A proline, set just after a glycine in one of the target's loops, was the most distinctive residue of the binding site. The target was bacterial 2-amino-4-hydroxy-6-hydroxymethyldihydropteridine pyrophosphokinase, an enzyme of folate biosynthesis, and the site consisted mostly of loops, with a few helical residues. The binder was a helical minibinder of 87 residues.

Target sequence: MNTAVIGLGSNISPQKNIKAAQDILSKEFNVLAESKFTKTKPVGPIKQPDFLNGAVLISTDLNQQKLKSKLAKIEKKLGRTSLTHHFGPRTIDLDILIFNGRVVEDDFYERDFVRKSVLELLPDLKY

Starting binder sequence: SVEAIRTEIELIKEEIAVSKQNLANVIADRKEAERVLAENGGKPLPEQADYLDEEDYELEKSAYREYIKILKKMLKKYQKKLAEALQ

Computed backbone of the complex, before any changes:
Amino acid sequence: MNTAVIGLGSNISPQKNIKAAQDILSKEFNVLAESKFTKTKPVGPIKQPDFLNGAVLISTDLNQQKLKSKLAKIEKKLGRTSLTHHFGPRTIDLDILIFNGRVVEDDFYERDFVRKSVLELLPDLKY
Amino acid sequence: SVEAIRTEIELIKEEIAVSKQNLANVIADRKEAERVLAENGGKPLPEQADYLDEEDYELEKSAYREYIKILKKMLKKYQKKLAEALQ
């Protein structure tokens, strides 16, 4: 049994798409907790809506690579593509931030809202 | 290589197609929200909140239109690159 913190982000119909992602995650994994969701500014050359970002804590039997593949399928179902997405609008992003107590995403160190969401779910995380 | 250029062209075409579908969904969701609002006596249902803010709606549309425009420019650049590689 593994634990993971999954980051969720959306700037296209964000309450709908985050809710849809949360519903799928709850059917497919054991969701243990959810963080608050906050607005953040988009990065890049295109003027686009603010993101709504948050995180969920799950338990799963999947290893990290299988979990990543499963999350990619959920993203595709909700309208996200696999081309490099540095500046395009996002129906949904689902990222593994923490796996078995290890930070696995650089955004944890680089972005305050990511770190705050993770620490809300895992207040004793060593990093 | 020619194969790498062809692959990139196909990925860009797919991104354009998905982005156009997502734009159509944004427009269709707004129209559905307007229909529901009219049927509910001008009072929005809670789940309609994403769709009824005019500024957000216009920004979502313009973001997709600009993204598609950028992708079409990339596609032309890669198609030219392919033509040059085949000379």

All structures and binding effects described here were predicted by a model, and experiments might show otherwise.

In the starting complex, three binder helices met the target. On helix 1, E15 and V18 lay against target T81, N22 hydrogen-bonded to the backbone of target G79, and D29 formed a salt bridge with target K16. On helix 2, D50 and Y51 rested on target Q15 and K16, respectively. Helix 3, from L59 to I70, ran across the target loops bearing I12, I46 to P49, and F87 to P89. Each variant was compared with the parent sequence, meaning the best design at that point.

## Variant 1: Y64D

With Y64D, in helix 3, computed binding went down sharply. The tyrosine had packed against target I12 and P89, whereas aspartate hardly reached either. A short, charged side chain is probably a poor cover for these nonpolar residues. Elsewhere, a few new contacts appeared, but binder N22 lost its hydrogen bond to target G79 and binder Y51 left target K16.

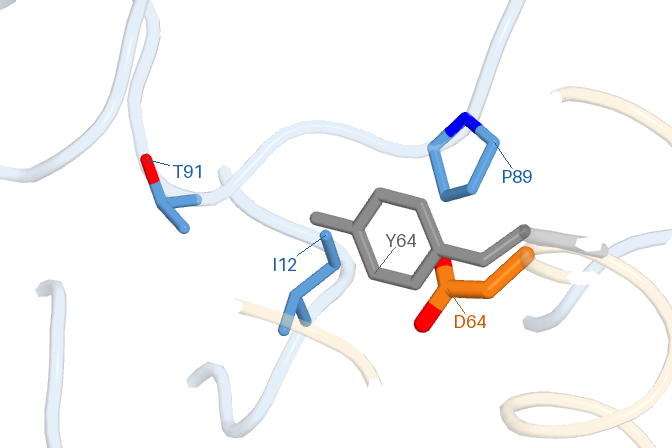
Y64D is shown with the old side chain in gray, the new one in orange, and target I12, P89 and T91 in blue. The close-ups each come from a single predicted structure, whose polar contacts are dashed; a bond that most other predictions lack is treated as absent in the text.

## Variant 2: L59Y

The L59Y variant was far inferior to the parent sequence by the score. The leucine, on helix 3, had rested against target K47, Q48 and P49, but the tyrosine could not be placed with confidence. Its larger, rigid ring may not fit against this loop, although no reliable structure was available to confirm that.

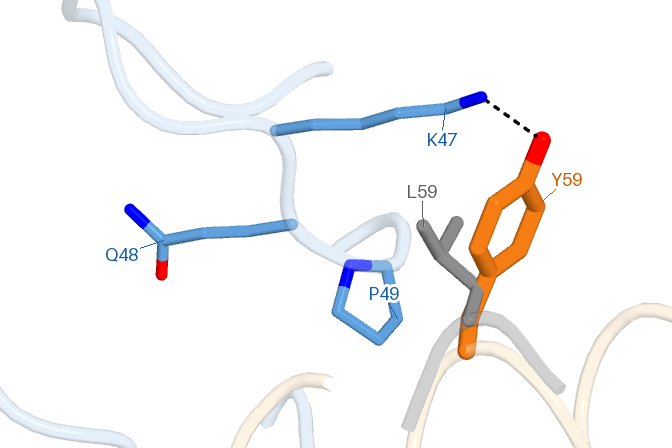
The L59Y substitution is shown beside target K47, Q48 and P49.

## Variant 3: Y67H

Computed binding went down with Y67H. In the parent sequence, this helix 3 tyrosine spanned target I46, F87, G88 and P89. Histidine kept G88 and P89 and picked up target H86, but gave up I46 and F87. The smaller, more polar ring apparently could not bridge the hydrophobic side chains of the two loops.

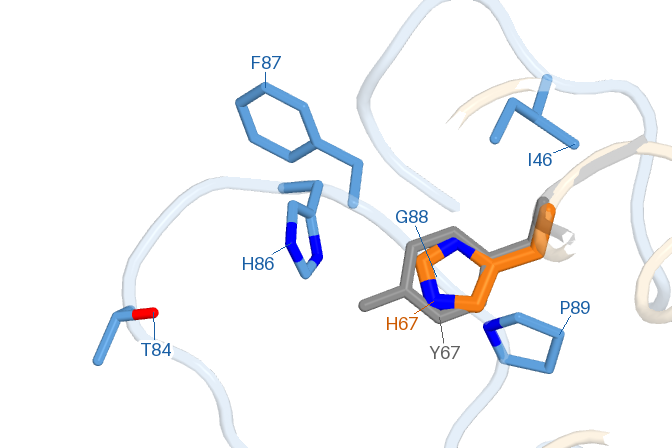
Y67H is drawn with target I46, T84, H86, F87, G88 and P89.

## Variant 4: V18T

The helix 1 substitution V18T left computed binding essentially unchanged and was not carried forward. Threonine lay against target T81 as valine had. The two side chains share a branched shape and a similar size, which may explain why a hydroxyl could stand in for a methyl group.

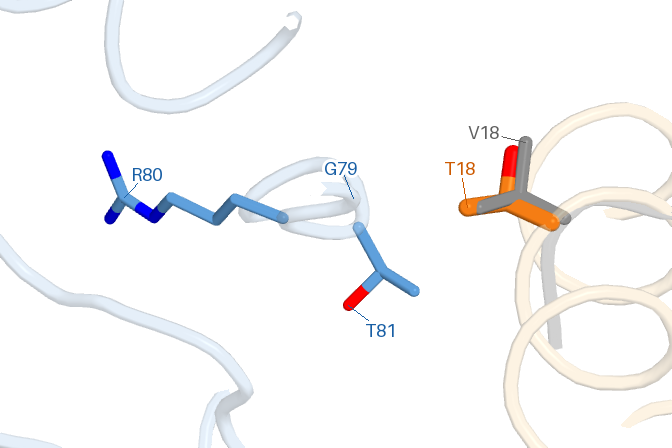
V18T appears alongside target G79, R80 and T81.

## Variant 5: I70M

By the score, I70M was about level with the parent sequence, so isoleucine stayed. From helix 3, the isoleucine had touched both I46 and F87 of the target, while methionine touched only I46. This suggested that the F87 contact was dispensable here when a nonpolar side chain still met I46.

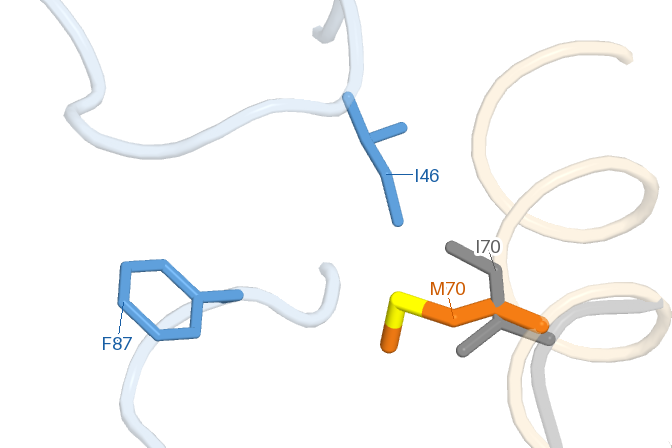
The I70M substitution is shown with target I46 and F87.

## Variant 6: Y64K

Y64K sent computed binding steeply down. The packing of tyrosine on target I12 and P89 gave way to a lysine with no reliably modelled position. Lysine is much longer than aspartate and opposite in charge, so their shared outcome pointed to loss of the aromatic ring, or to the cost of placing either charge on a nonpolar patch.

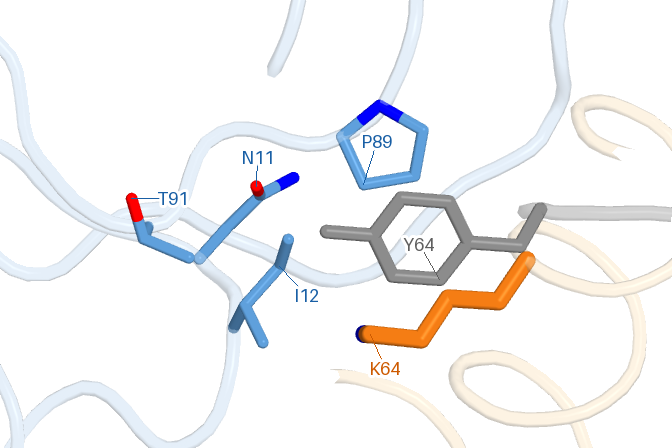
Y64K is drawn with target N11, I12, P89 and T91.

## Variant 7: L59N

The L59N variant was inferior by the score. Asparagine remained against target P49 but lost the contacts that leucine had made with target K47 and Q48. Taken with L59Y, this implied that the loop suits a medium-sized aliphatic side chain better than either a short amide or a bulky ring.

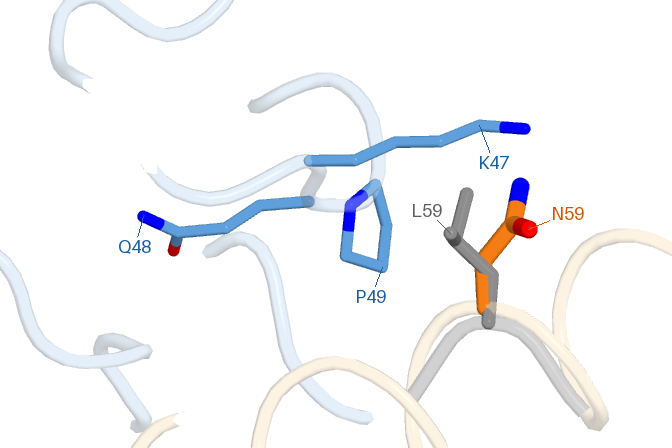
L59N appears beside target K47, Q48 and P49.

## Variant 8: E15A

With E15A, in helix 1, computed binding went up, and the variant became the parent sequence. Alanine gave up the glutamate's hydrogen bond to target T81 but still packed against T81 and L83. Meanwhile, the neighbouring binder residue E14 gained hydrogen bonds to the backbone and side chain of target S82. Removing a long, charged side chain may have allowed the helix and loop to settle into a better arrangement.

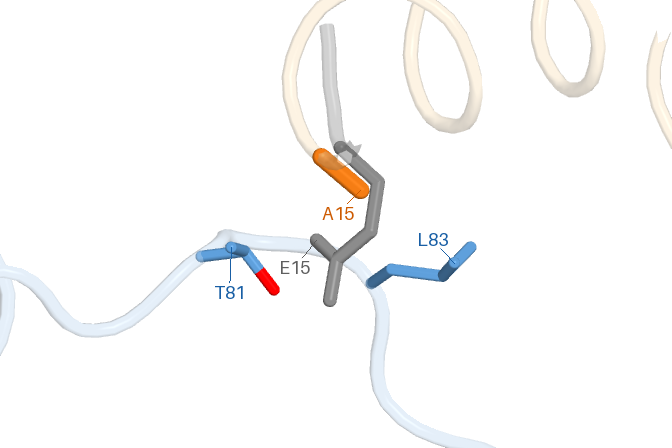
The E15A substitution is shown with target T81 and L83.

## Variant 9: Y64K

Y64K, now made in the parent sequence carrying A15, was again far inferior by the score. As before, no dependable placement emerged for the lysine, where tyrosine had covered target I12 and P89. The change in helix 1 evidently did not relieve the dependence on this part of helix 3.

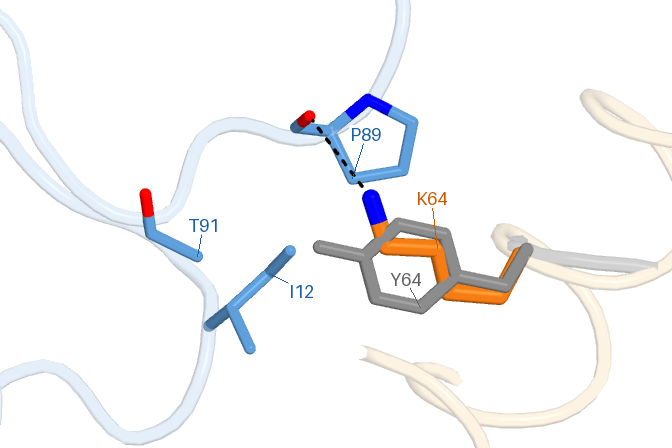
Y64K is shown beside target I12, P89 and T91.

## Variant 10: D50T

Computed binding held about steady with D50T, in helix 2, and the substitution was not retained. Threonine rested on target Q15, just as aspartate had. The aspartate's negative charge therefore seemed to add little to this contact.

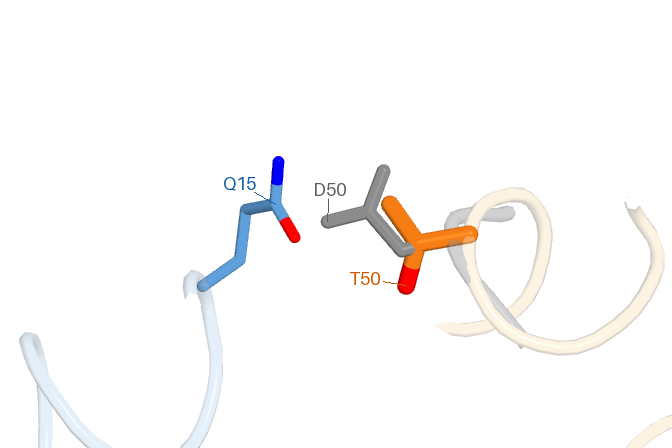
D50T is drawn next to target Q15.

## Variant 11: A15G

The A15G variant was comparable to the parent sequence by the score, and alanine was kept. Glycine only grazed target T81 and L83, while binder L71 came into contact with L83. Since both small residues served similarly, the earlier gain at this position probably owed more to removing glutamate than to the alanine's methyl group.

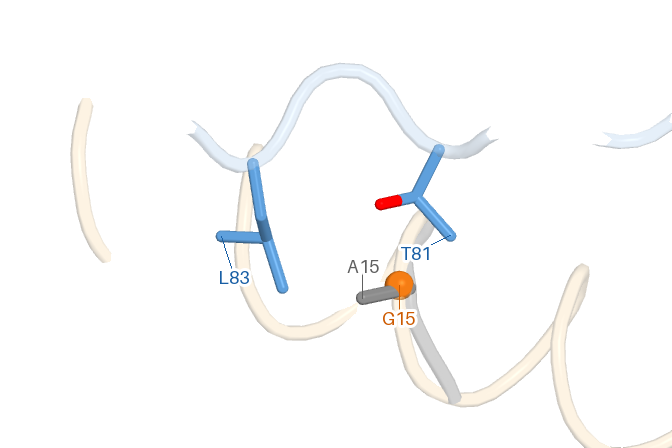
A15G appears with target T81 and L83.

## Variant 12: M74S

M74S, in helix 3, made no appreciable difference to computed binding and was set aside. Methionine had only brushed target H85, and serine had no consistent partner on the target. A large hydrophobic side chain could presumably be spared because so little of it lay in the interface.

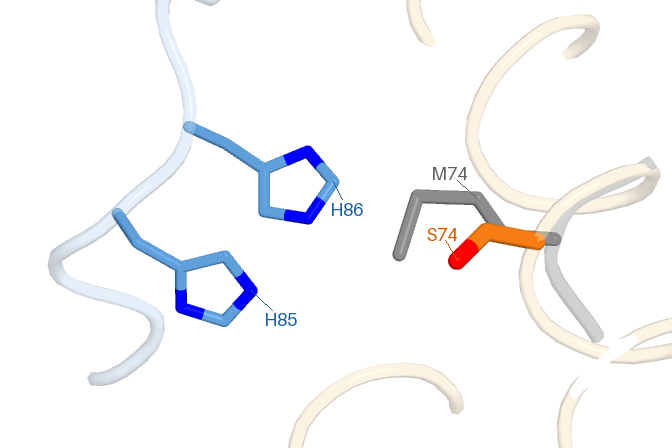
The M74S substitution is shown near target H85 and H86.

## Variant 13: D29Q

With D29Q, computed binding stayed roughly where it was, and the parent sequence stood. The salt bridge from helix 1 to target K16 disappeared, leaving glutamine in marginal contact with target S13 and K16, while binder L11 gained a contact with target S82. Either that contact compensated or the ion pair was worth little, as is common where water competes for both charges.

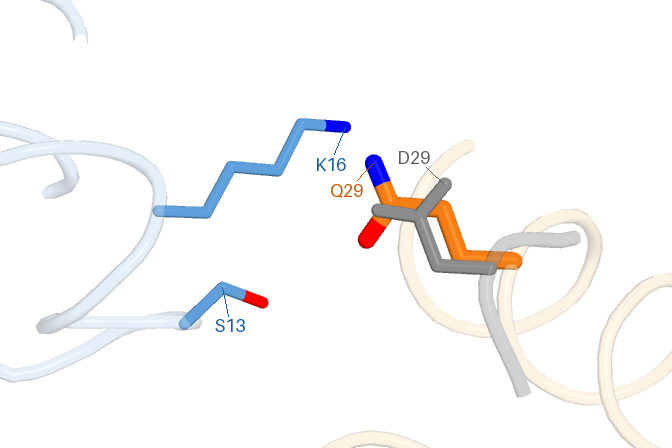
D29Q is drawn with target S13 and K16.

## Variant 14: N22L

Computed binding went down by a wide margin with N22L, in helix 1. Leucine packed against target G79 and T91 but could not replace the asparagine's hydrogen bond to the G79 backbone. Binder E14 also lost its hydrogen bonds to target S82, and binder V18 lost a contact with G79. The asparagine thus appeared to hold the helix in register with this loop, a role that nonpolar packing did not fill.

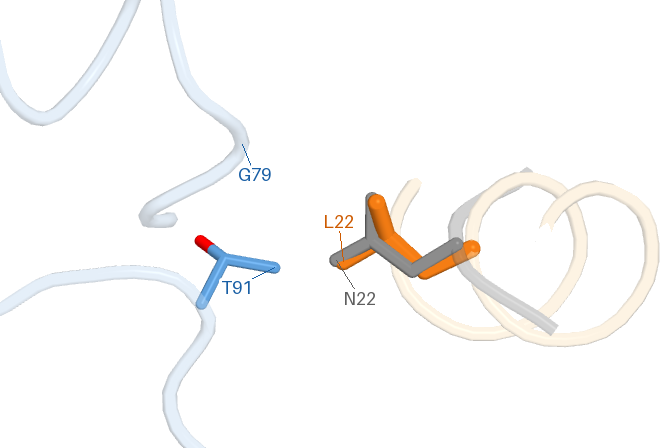
N22L is shown beside target G79 and T91.

## Variant 15: Y51F

The Y51F variant was superior by the score and became the parent sequence, with A15 retained. Both rings, projecting from helix 2, lay against target K16, so the contacts did not explain the gain. One possibility is that a ring without a hydroxyl better suits the aliphatic part of the lysine side chain.

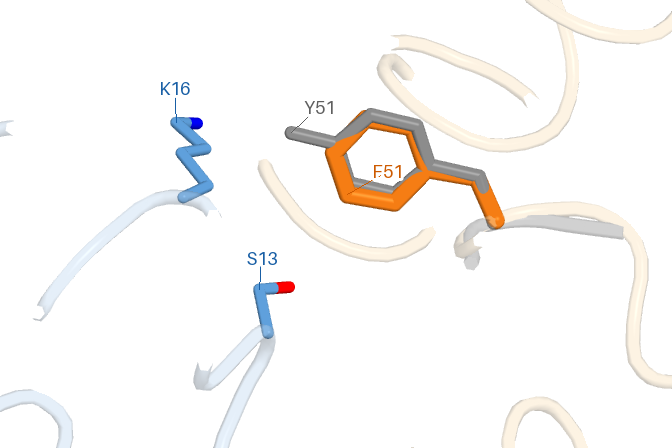
The Y51F substitution appears with target S13 and K16.

## Variant 16: Q48Y

Q48Y, in helix 2 of the binder, left computed binding much as it was and was not adopted. Neither glutamine nor tyrosine made a lasting contact with the target, so the added aromatic surface presumably had nothing to engage.

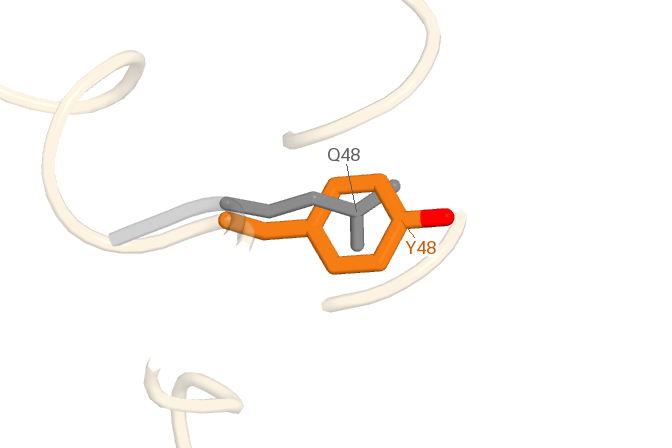
Binder Q48Y is shown with no target residue close enough to be drawn.

## Variant 17: N22T

By the score, N22T was greatly inferior to the parent sequence. Threonine lost the hydrogen bond to the target G79 backbone and made only glancing contact with target I12, G79 and T91. A new contact between binder A63 and target P89 did not make up the difference. Threonine is polar but shorter than asparagine, so this result and N22L together suggested that the position needs both a hydrogen-bonding group and enough reach.

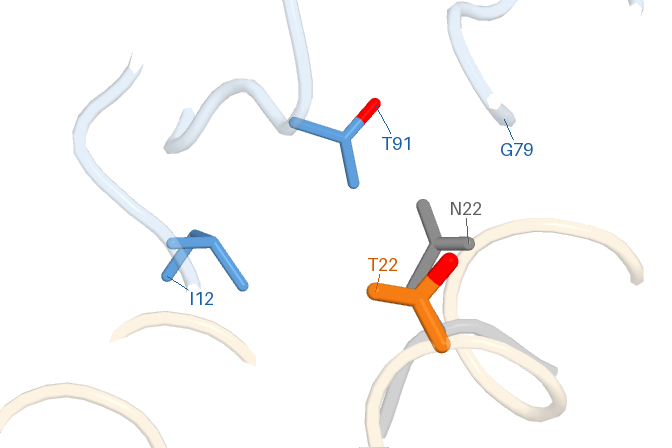
N22T is drawn with target I12, G79 and T91.

## Variant 18: K77E

The charge reversal K77E, in helix 3, was about neutral for computed binding, and lysine remained. Neither side chain engaged the target consistently, which probably accounts for the indifference to charge at this position.

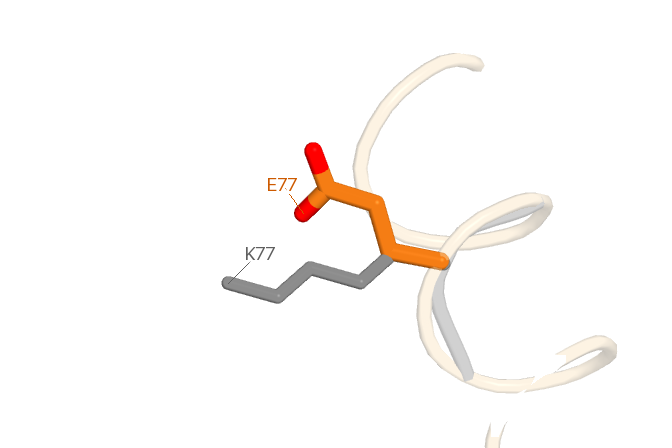
K77E is shown without target residues, as none lay near enough to draw.

## Variant 19: D50E

Computed binding went up with D50E, and the substitution was carried forward. Aspartate had simply rested on target Q15. Glutamate packed against target S13 and Q15 and formed hydrogen bonds to the backbone of Q15 and K16. These two residues lie near the start of a target helix, where free backbone NH groups typically welcome a carboxylate. The extra methylene probably supplied the reach that both aspartate and threonine lacked.

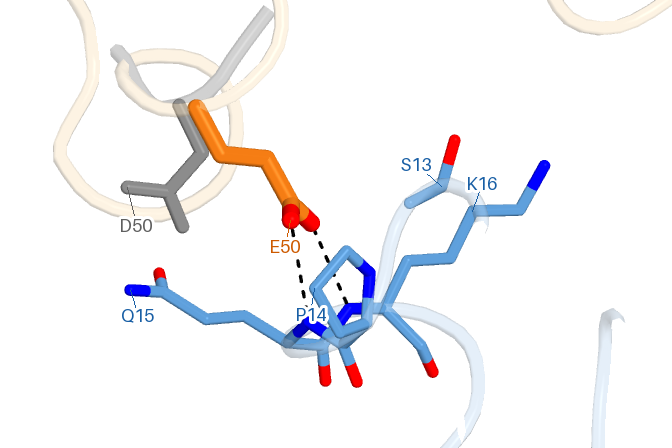
D50E appears beside target S13, P14, Q15 and K16.

## The final design and the preferences of the target

The best design overall combined E15A/D50E/Y51F. It was far superior to the starting sequence by the score, and its interface was predicted with confidence.

Final binder sequence: SVEAIRTEIELIKEAIAVSKQNLANVIADRKEAERVLAENGGKPLPEQAEFLDEEDYELEKSAYREYIKILKKMLKKYQKKLAEALQ

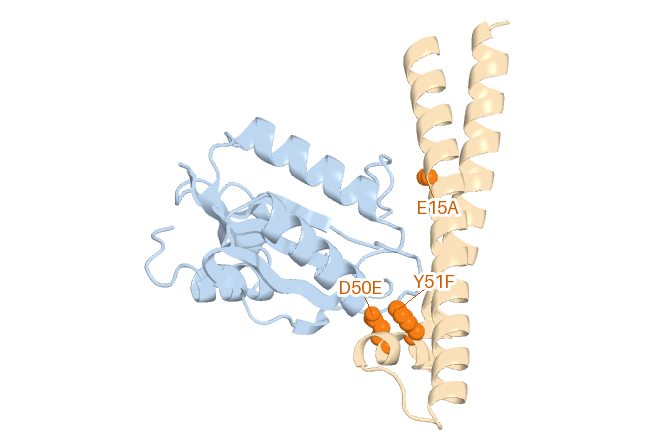
The whole final complex is shown with the target in pale blue, the binder in pale orange, and side chains that differ from the start as orange spheres.

The predictions favored a binder that lays nonpolar side chains across the target's proline-bearing loops. On helix 3, this meant the aromatic ring of Y64 over target I12 and P89, that of Y67 between target I46 and P89, and a leucine-sized aliphatic residue at position 59 against target K47 to P49. Charged residues at binder position 64 and tyrosine at 59 carried large predicted penalties, while histidine at 67 and asparagine at 59 carried lesser ones.

Where the target offered its backbone, the predictions favored polar side chains of matching length: asparagine at binder position 22 for target G79, and glutamate at 50 for target Q15 and K16. Leucine and threonine at 22 were both strongly disfavored. A small residue was preferred to glutamate at binder position 15, facing target T81 and L83, and phenylalanine was preferred to tyrosine at 51, against target K16. Binder positions 18, 29, 48, 70, 74 and 77 each tolerated the one substitution tried, and so appeared to offer the most freedom without loss of predicted binding.